# Designing a Binder for a Charged Patch on Pyridoxamine 5'-Phosphate Oxidase

How do you hold on to a surface that is positive in one place and negative a few residues away? That is the problem posed by this site on pyridoxamine 5'-phosphate oxidase from Actinomycetes, an enzyme that makes the active form of vitamin B6. The target offers the basic residues Arg56, Arg62 and Arg89 and the acidic residues Asp65 and Glu66, with small or greasy neighbors such as Ala68 and Leu90. A binder has to match each charge with its opposite and still find somewhere to bury carbon.

Every structure below, and the effect of every sequence change, is inferred from a structure prediction model's confidence in the interface; nothing here is measured.

Target sequence: MAEPPRPLKQRKTDALGRLETDKDLWIASGAAGGMATLVPLSFWWDGNRLFVATVRSNPTARNVDESATARVVLGHTRDVVLIDVDVVRLSSAEATERCAAQYAKKCGWDPLESSGYAFFQLTPSWIESWRELNEHADRKIMADGKWLV

Starting binder sequence: MSEEEKIKKQIAKLRPKKVRKLRSELEEIAKESKNPEEAIEKAKKLVKEIFKEVVKEIRTNLKISKKKAKKLMKPFKDLQENLLEDFIEDVQ

The starting binder meets the site with two helices. Helix 1 brings Arg15, Pro16, Val19, Arg20 and Arg23 to the acidic side, around target Asp65 and Glu66. Helix 3 brings Leu79, Asn82, Asp86, Glu89 and Asp90 toward target Arg89 and Arg56. This design is the first template. Each step changes the current template, and a variant replaces it only if it is predicted to bind better.

Step 1. The mutation is D86A, on helix 3. If you make D86A in this binder, binding to the target is predicted to go down sharply, so the template stays. In the template, Asp86 forms salt bridges with target Arg56 and Arg89 and packs against Arg56. The variant has no reliably predicted interface, so we can't say what Ala86 touches. The likely reason is charge: alanine has none to offer two arginines.

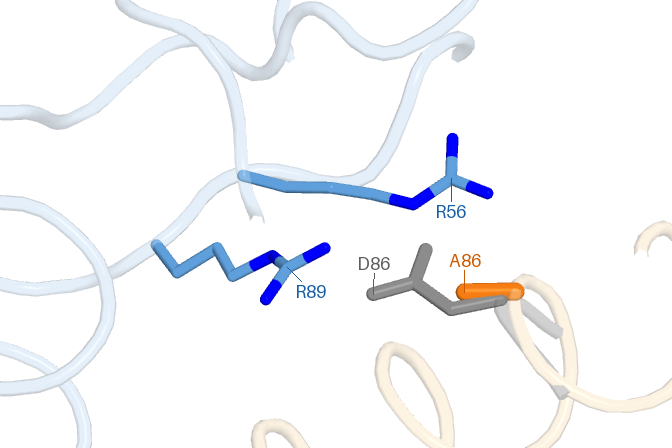
Close-up of D86A, laid onto the earlier design's pose, with the old side chain in gray, the new one in orange and target Arg56 and Arg89 in blue. Each close-up shows one of several predicted models, with close polar atoms joined by dashes; some don't hold up in repeat predictions, and the text doesn't count them.

Step 2. The mutations are V19K on helix 1 and N82M on helix 3. Together they are predicted to render the binder far less potent at binding the target than the template, which is kept. Val19 packs against target Glu66; Asn82 packs against target Arg89 and hydrogen-bonds to its backbone. Methionine's side chain can't make that hydrogen bond, which may contribute. Lys19 could in principle attract Glu66, but the model settles on no dependable placement, and the pair can't be separated.

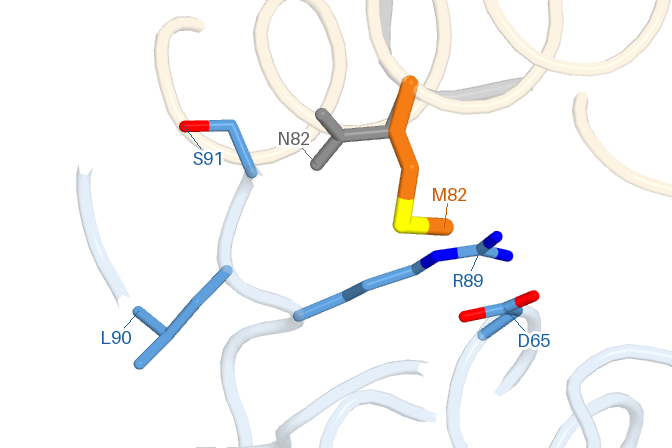
Close-up of N82M, laid onto the earlier design's pose, with target Asp65, Arg89, Leu90 and Ser91.

Step 3. The mutation is D86H, back at the position of step 1. In silico, the D86H variant's affinity declines far below the template's, and the template stands. The aspartate's salt bridges to target Arg56 and Arg89 are again at stake, and again the variant's interface is not predicted with confidence. Histidine is larger than alanine and polar, but it carries no negative charge, which probably explains why it fares no better here.

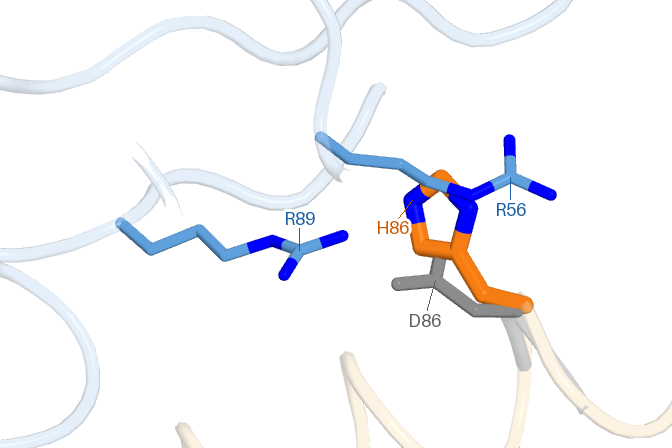
Close-up of D86H, laid onto the earlier design's pose, with target Arg56 and Arg89.

Step 4. The mutation is E89D, also on helix 3. For the E89D variant, we'd expect binding to be stronger than the template's, so it becomes the new template. The contacts don't explain this. Glu89 has a salt bridge with target Arg56, while the shorter Asp89 keeps its charge but hardly reaches that arginine. All we can say is that the long side chain isn't needed here.

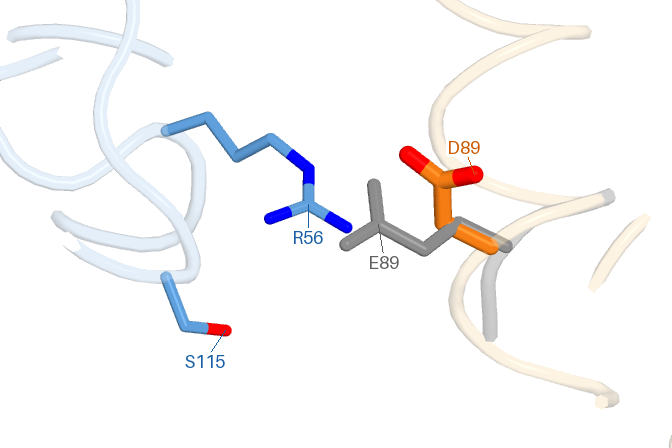
Close-up of E89D, with target Arg56 and Ser115.

Step 5. The mutations are P16D and R23Y, both on helix 1. If you make P16D and R23Y in this binder, binding to the target is predicted to go down by a wide margin, and the template is unchanged. Pro16 packs against target Glu66; Arg23 packs on target Arg62 and forms a salt bridge with Asp65. The new contacts can't be read with confidence. The pair puts a negative charge beside an acidic residue and removes a positive one, a plausible double penalty, though neither half is tested alone.

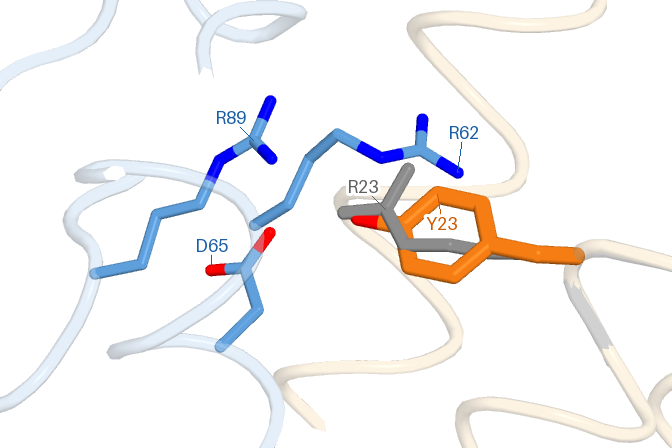
Close-up of R23Y, laid onto the earlier design's pose, with target Arg62, Asp65 and Arg89.

Step 6. The mutations are R15K on helix 1 and L79N on helix 3. The pair is predicted to render the binder much less potent than the template, which remains in place. Arg15 hydrogen-bonds to the backbone of target Asp65 and Glu66 and packs on Glu66 and Ala68. Lys15 keeps the bond to Asp65 and the packing on Glu66, but loses the rest. Leu79 packs on target Asp65 and Arg89, whereas Asn79 only grazes Asp65. Lost packing at both positions is the likely cause, in unknown shares.

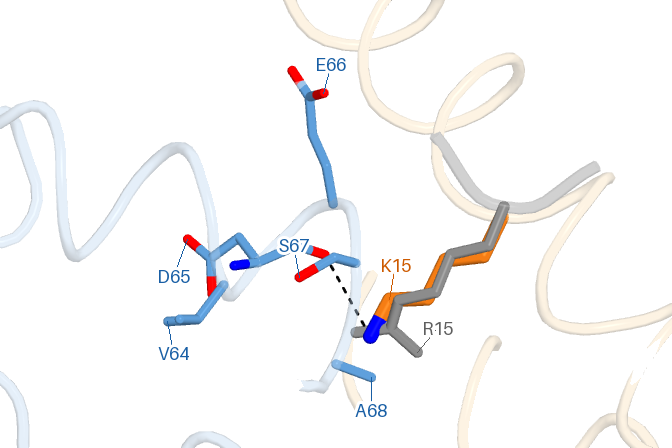
Close-up of R15K, with target Val64, Asp65, Glu66, Ser67 and Ala68.

Step 7. The mutations are V19S and R23Y, both on helix 1. In silico, this variant's affinity declines far below the template's, so nothing is carried forward. Yet the new contacts look respectable: Ser19 still packs on target Glu66, and Tyr23 packs on Arg62 and Asp65 and hydrogen-bonds to Asp65 and Arg89. What disappears is the salt bridge from Arg23 to Asp65, and Arg15 loses its bond to the backbone of Glu66. The missing positive charge may matter more than the tyrosine's gains.

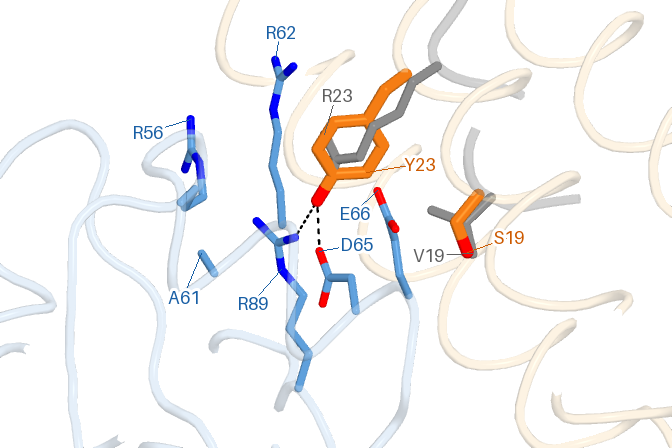
Close-up of R23Y and V19S, with target Arg56, Ala61, Arg62, Asp65, Glu66 and Arg89.

Step 8. The mutations are R15Y and P16E, neighbors on helix 1. For this variant, we'd expect binding to be far weaker than the template's, and the template holds. Arg15 and Pro16 both pack against target Glu66, and Arg15 also bonds to the backbone there. No trustworthy interface is predicted for the variant. Swapping a positive residue for a neutral one while adding a glutamate makes this stretch more negative, a poor match for an acidic patch.

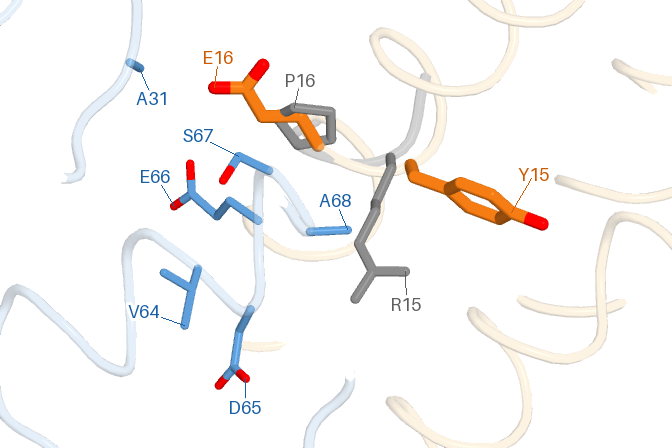
Close-up of R15Y and P16E, laid onto the earlier design's pose, with target Ala31, Val64, Asp65, Glu66, Ser67 and Ala68.

Step 9. The mutations are R20K on helix 1 and L79I on helix 3. If you make R20K and L79I in this binder, binding to the target is predicted to stay put, and the template is not replaced. Lys20 keeps the packing and the salt bridge with target Glu66, and Ile79 still packs on Asp65 and Arg89. Each swap preserves the character of the side chain, charge in one case and greasiness in the other, which fits the unchanged result.

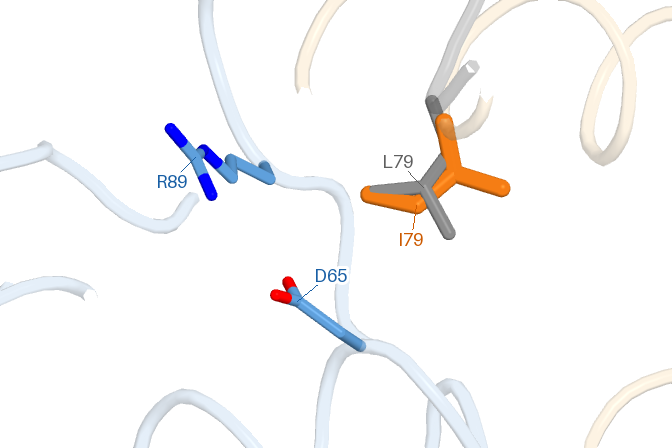
Close-up of L79I, with target Asp65 and Arg89.

Step 10. The mutation is N82E, on helix 3. It is predicted to render the binder far less potent at binding the target than the template, which is retained. In the current template Asn82 packs on target Arg89. A glutamate might seem a natural partner for an arginine, but the model finds no convincing interface for it. The contacts don't tell us why; the lesson is that opposite charge alone doesn't guarantee a fit.

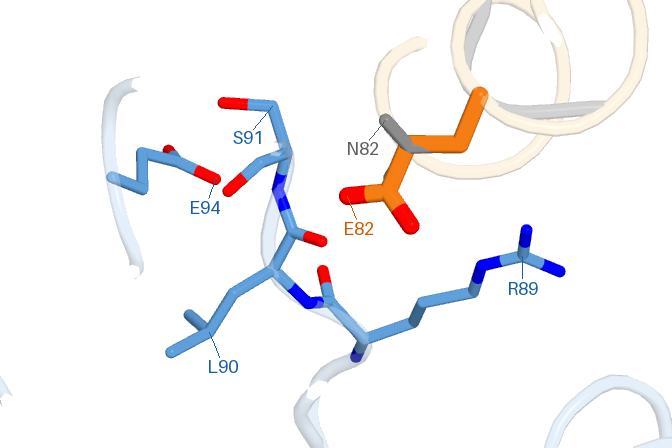
Close-up of N82E, laid onto the earlier design's pose, with target Arg89, Leu90, Ser91 and Glu94.

Step 11. The mutations are R23A on helix 1 and D86A on helix 3. In silico, the double variant's affinity declines far below the template's, and the template stays. Arg23 pairs with target Asp65, and Asp86 with target Arg56 and Arg89. Both alanines remove a charge, so salt bridges on both sides of the site are probably lost, though the variant's own contacts are uncertain. D86A alone is already harmful in step 1, so this result says little about R23A.

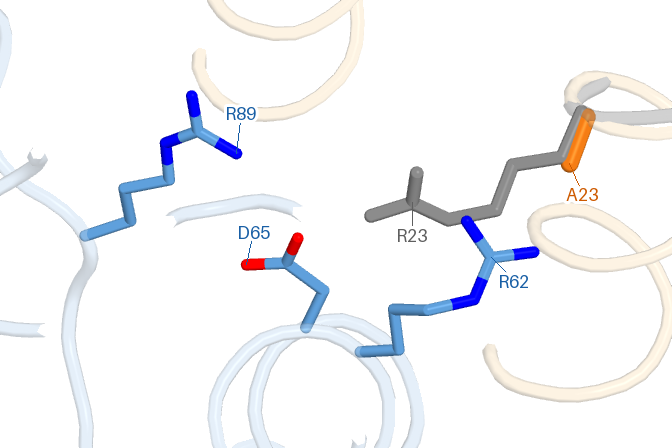
Close-up of R23A, laid onto the earlier design's pose, with target Arg62, Asp65 and Arg89.

Step 12. The mutations are Q10E on helix 1 and N82I on helix 3. For this variant, we'd expect binding to be stronger than the template's, and it becomes the new template. Residue 10 has no steady contact with the target before or after. Asn82 packs only on target Arg89, while Ile82 packs on Arg89, Leu90 and Ser91, and Val19 now also reaches Asp65. The wider greasy contact is the likelier source of the gain, but Q10E is not tested separately.

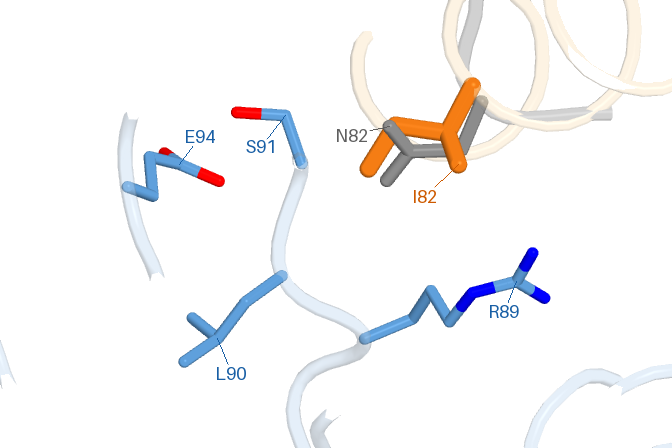
Close-up of N82I, with target Arg89, Leu90, Ser91 and Glu94.

Step 13. The mutations are R15V and R23Q, both on helix 1. If you make R15V and R23Q in this binder, binding to the target is predicted to fall steeply, so the template is kept. Arg15 bonds to the backbone of the acidic stretch and packs on target Glu66 and Ala68; Arg23 forms the salt bridge with Asp65. The variant's interface is not predicted clearly. Two positive charges facing acidic residues are gone, which is the simplest explanation.

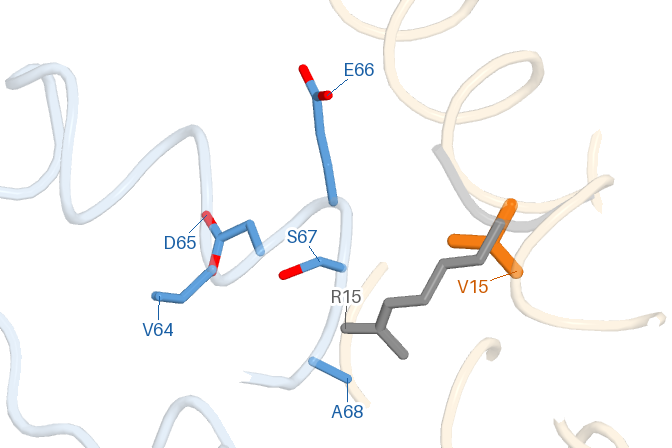
Close-up of R15V, laid onto the earlier design's pose, with target Val64, Asp65, Glu66, Ser67 and Ala68.

Step 14. The mutations are I82Y and D90F, both on helix 3. The pair is predicted to render the binder far less potent than the template, which survives. Ile82 packs on target Arg89, Leu90 and Ser91, and Asp90 has a salt bridge with target Arg56. Phenylalanine can't supply that negative charge, and tyrosine is much bulkier than isoleucine. Either change could be responsible, and the model offers no firm placement to decide between them.

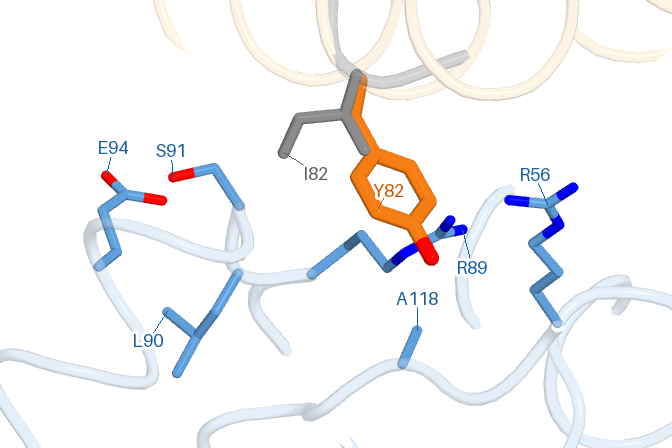
Close-up of I82Y, laid onto the earlier design's pose, with target Arg56, Arg89, Leu90, Ser91, Glu94 and Ala118.

Step 15. The mutations are R20K on helix 1 and L83Y on helix 3. In silico, this variant's affinity improves over the template's, and it becomes the new template. Leu83 has only slight contact with target Asp65 and Arg89, whereas Tyr83 packs on Asp65 and hydrogen-bonds to it. Arg23 shifts its salt bridge from Asp65 to Glu66 and gains a bond to the backbone of Arg62. Lys20 still packs on Glu66 but drops its salt bridge. Tyrosine's mix of ring and hydroxyl plausibly drives the gain, though the pair is not split.

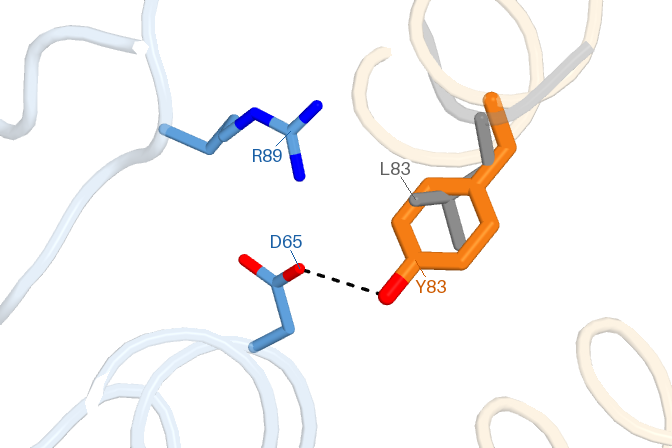
Close-up of L83Y, with target Asp65 and Arg89.

The step 15 variant is the best design overall, predicted to bind far better than the starting binder. It carries Q10E, R20K, N82I, L83Y and E89D.

Final binder sequence: MSEEEKIKKEIAKLRPKKVKKLRSELEEIAKESKNPEEAIEKAKKLVKEIFKEVVKEIRTNLKISKKKAKKLMKPFKDLQEIYLEDFIDDVQ

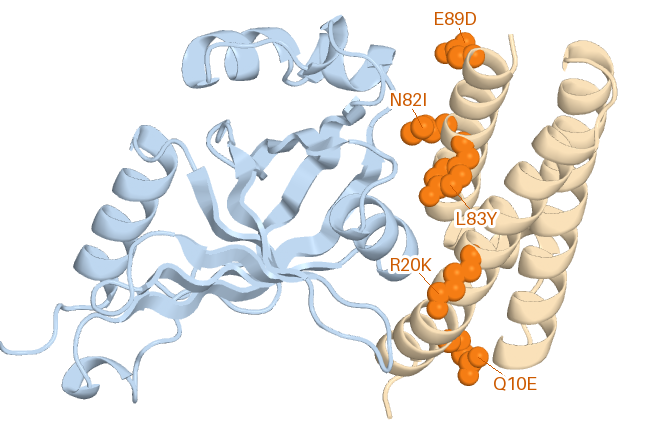
The whole final complex, with the target in pale blue, the binder in pale orange and the side chains that differ from the start as orange spheres.

What does this target want from a binder? The predictions favor a helix 1 that is positive where it faces target Asp65 and Glu66. Arginine is the best choice seen at positions 15 and 23: every replacement tried there comes with a large predicted loss, though always alongside another mutation. Position 20 appears to accept lysine. Acidic residues at position 16 look unwise next to Glu66, and Val19 is best left alone, again with the doubt that comes from paired changes.

On helix 3, the firmest lesson is Asp86, which faces target Arg56 and Arg89. Alanine and histidine each fail there as single mutations, so keep the negative charge. Asp90 probably serves Arg56 in the same way, while position 89 favors aspartate over glutamate for reasons the contacts don't show. Position 79 wants a greasy side chain, leucine or isoleucine, rather than asparagine. Position 82 seems to suit isoleucine; glutamate fails there on its own, and methionine and tyrosine fail in pairs. Position 83 seems to reward tyrosine, which can both pack on Asp65 and hydrogen-bond to it.

The general habit to take away is to match charge first, then look for greasy or aromatic contact between the charged pairs.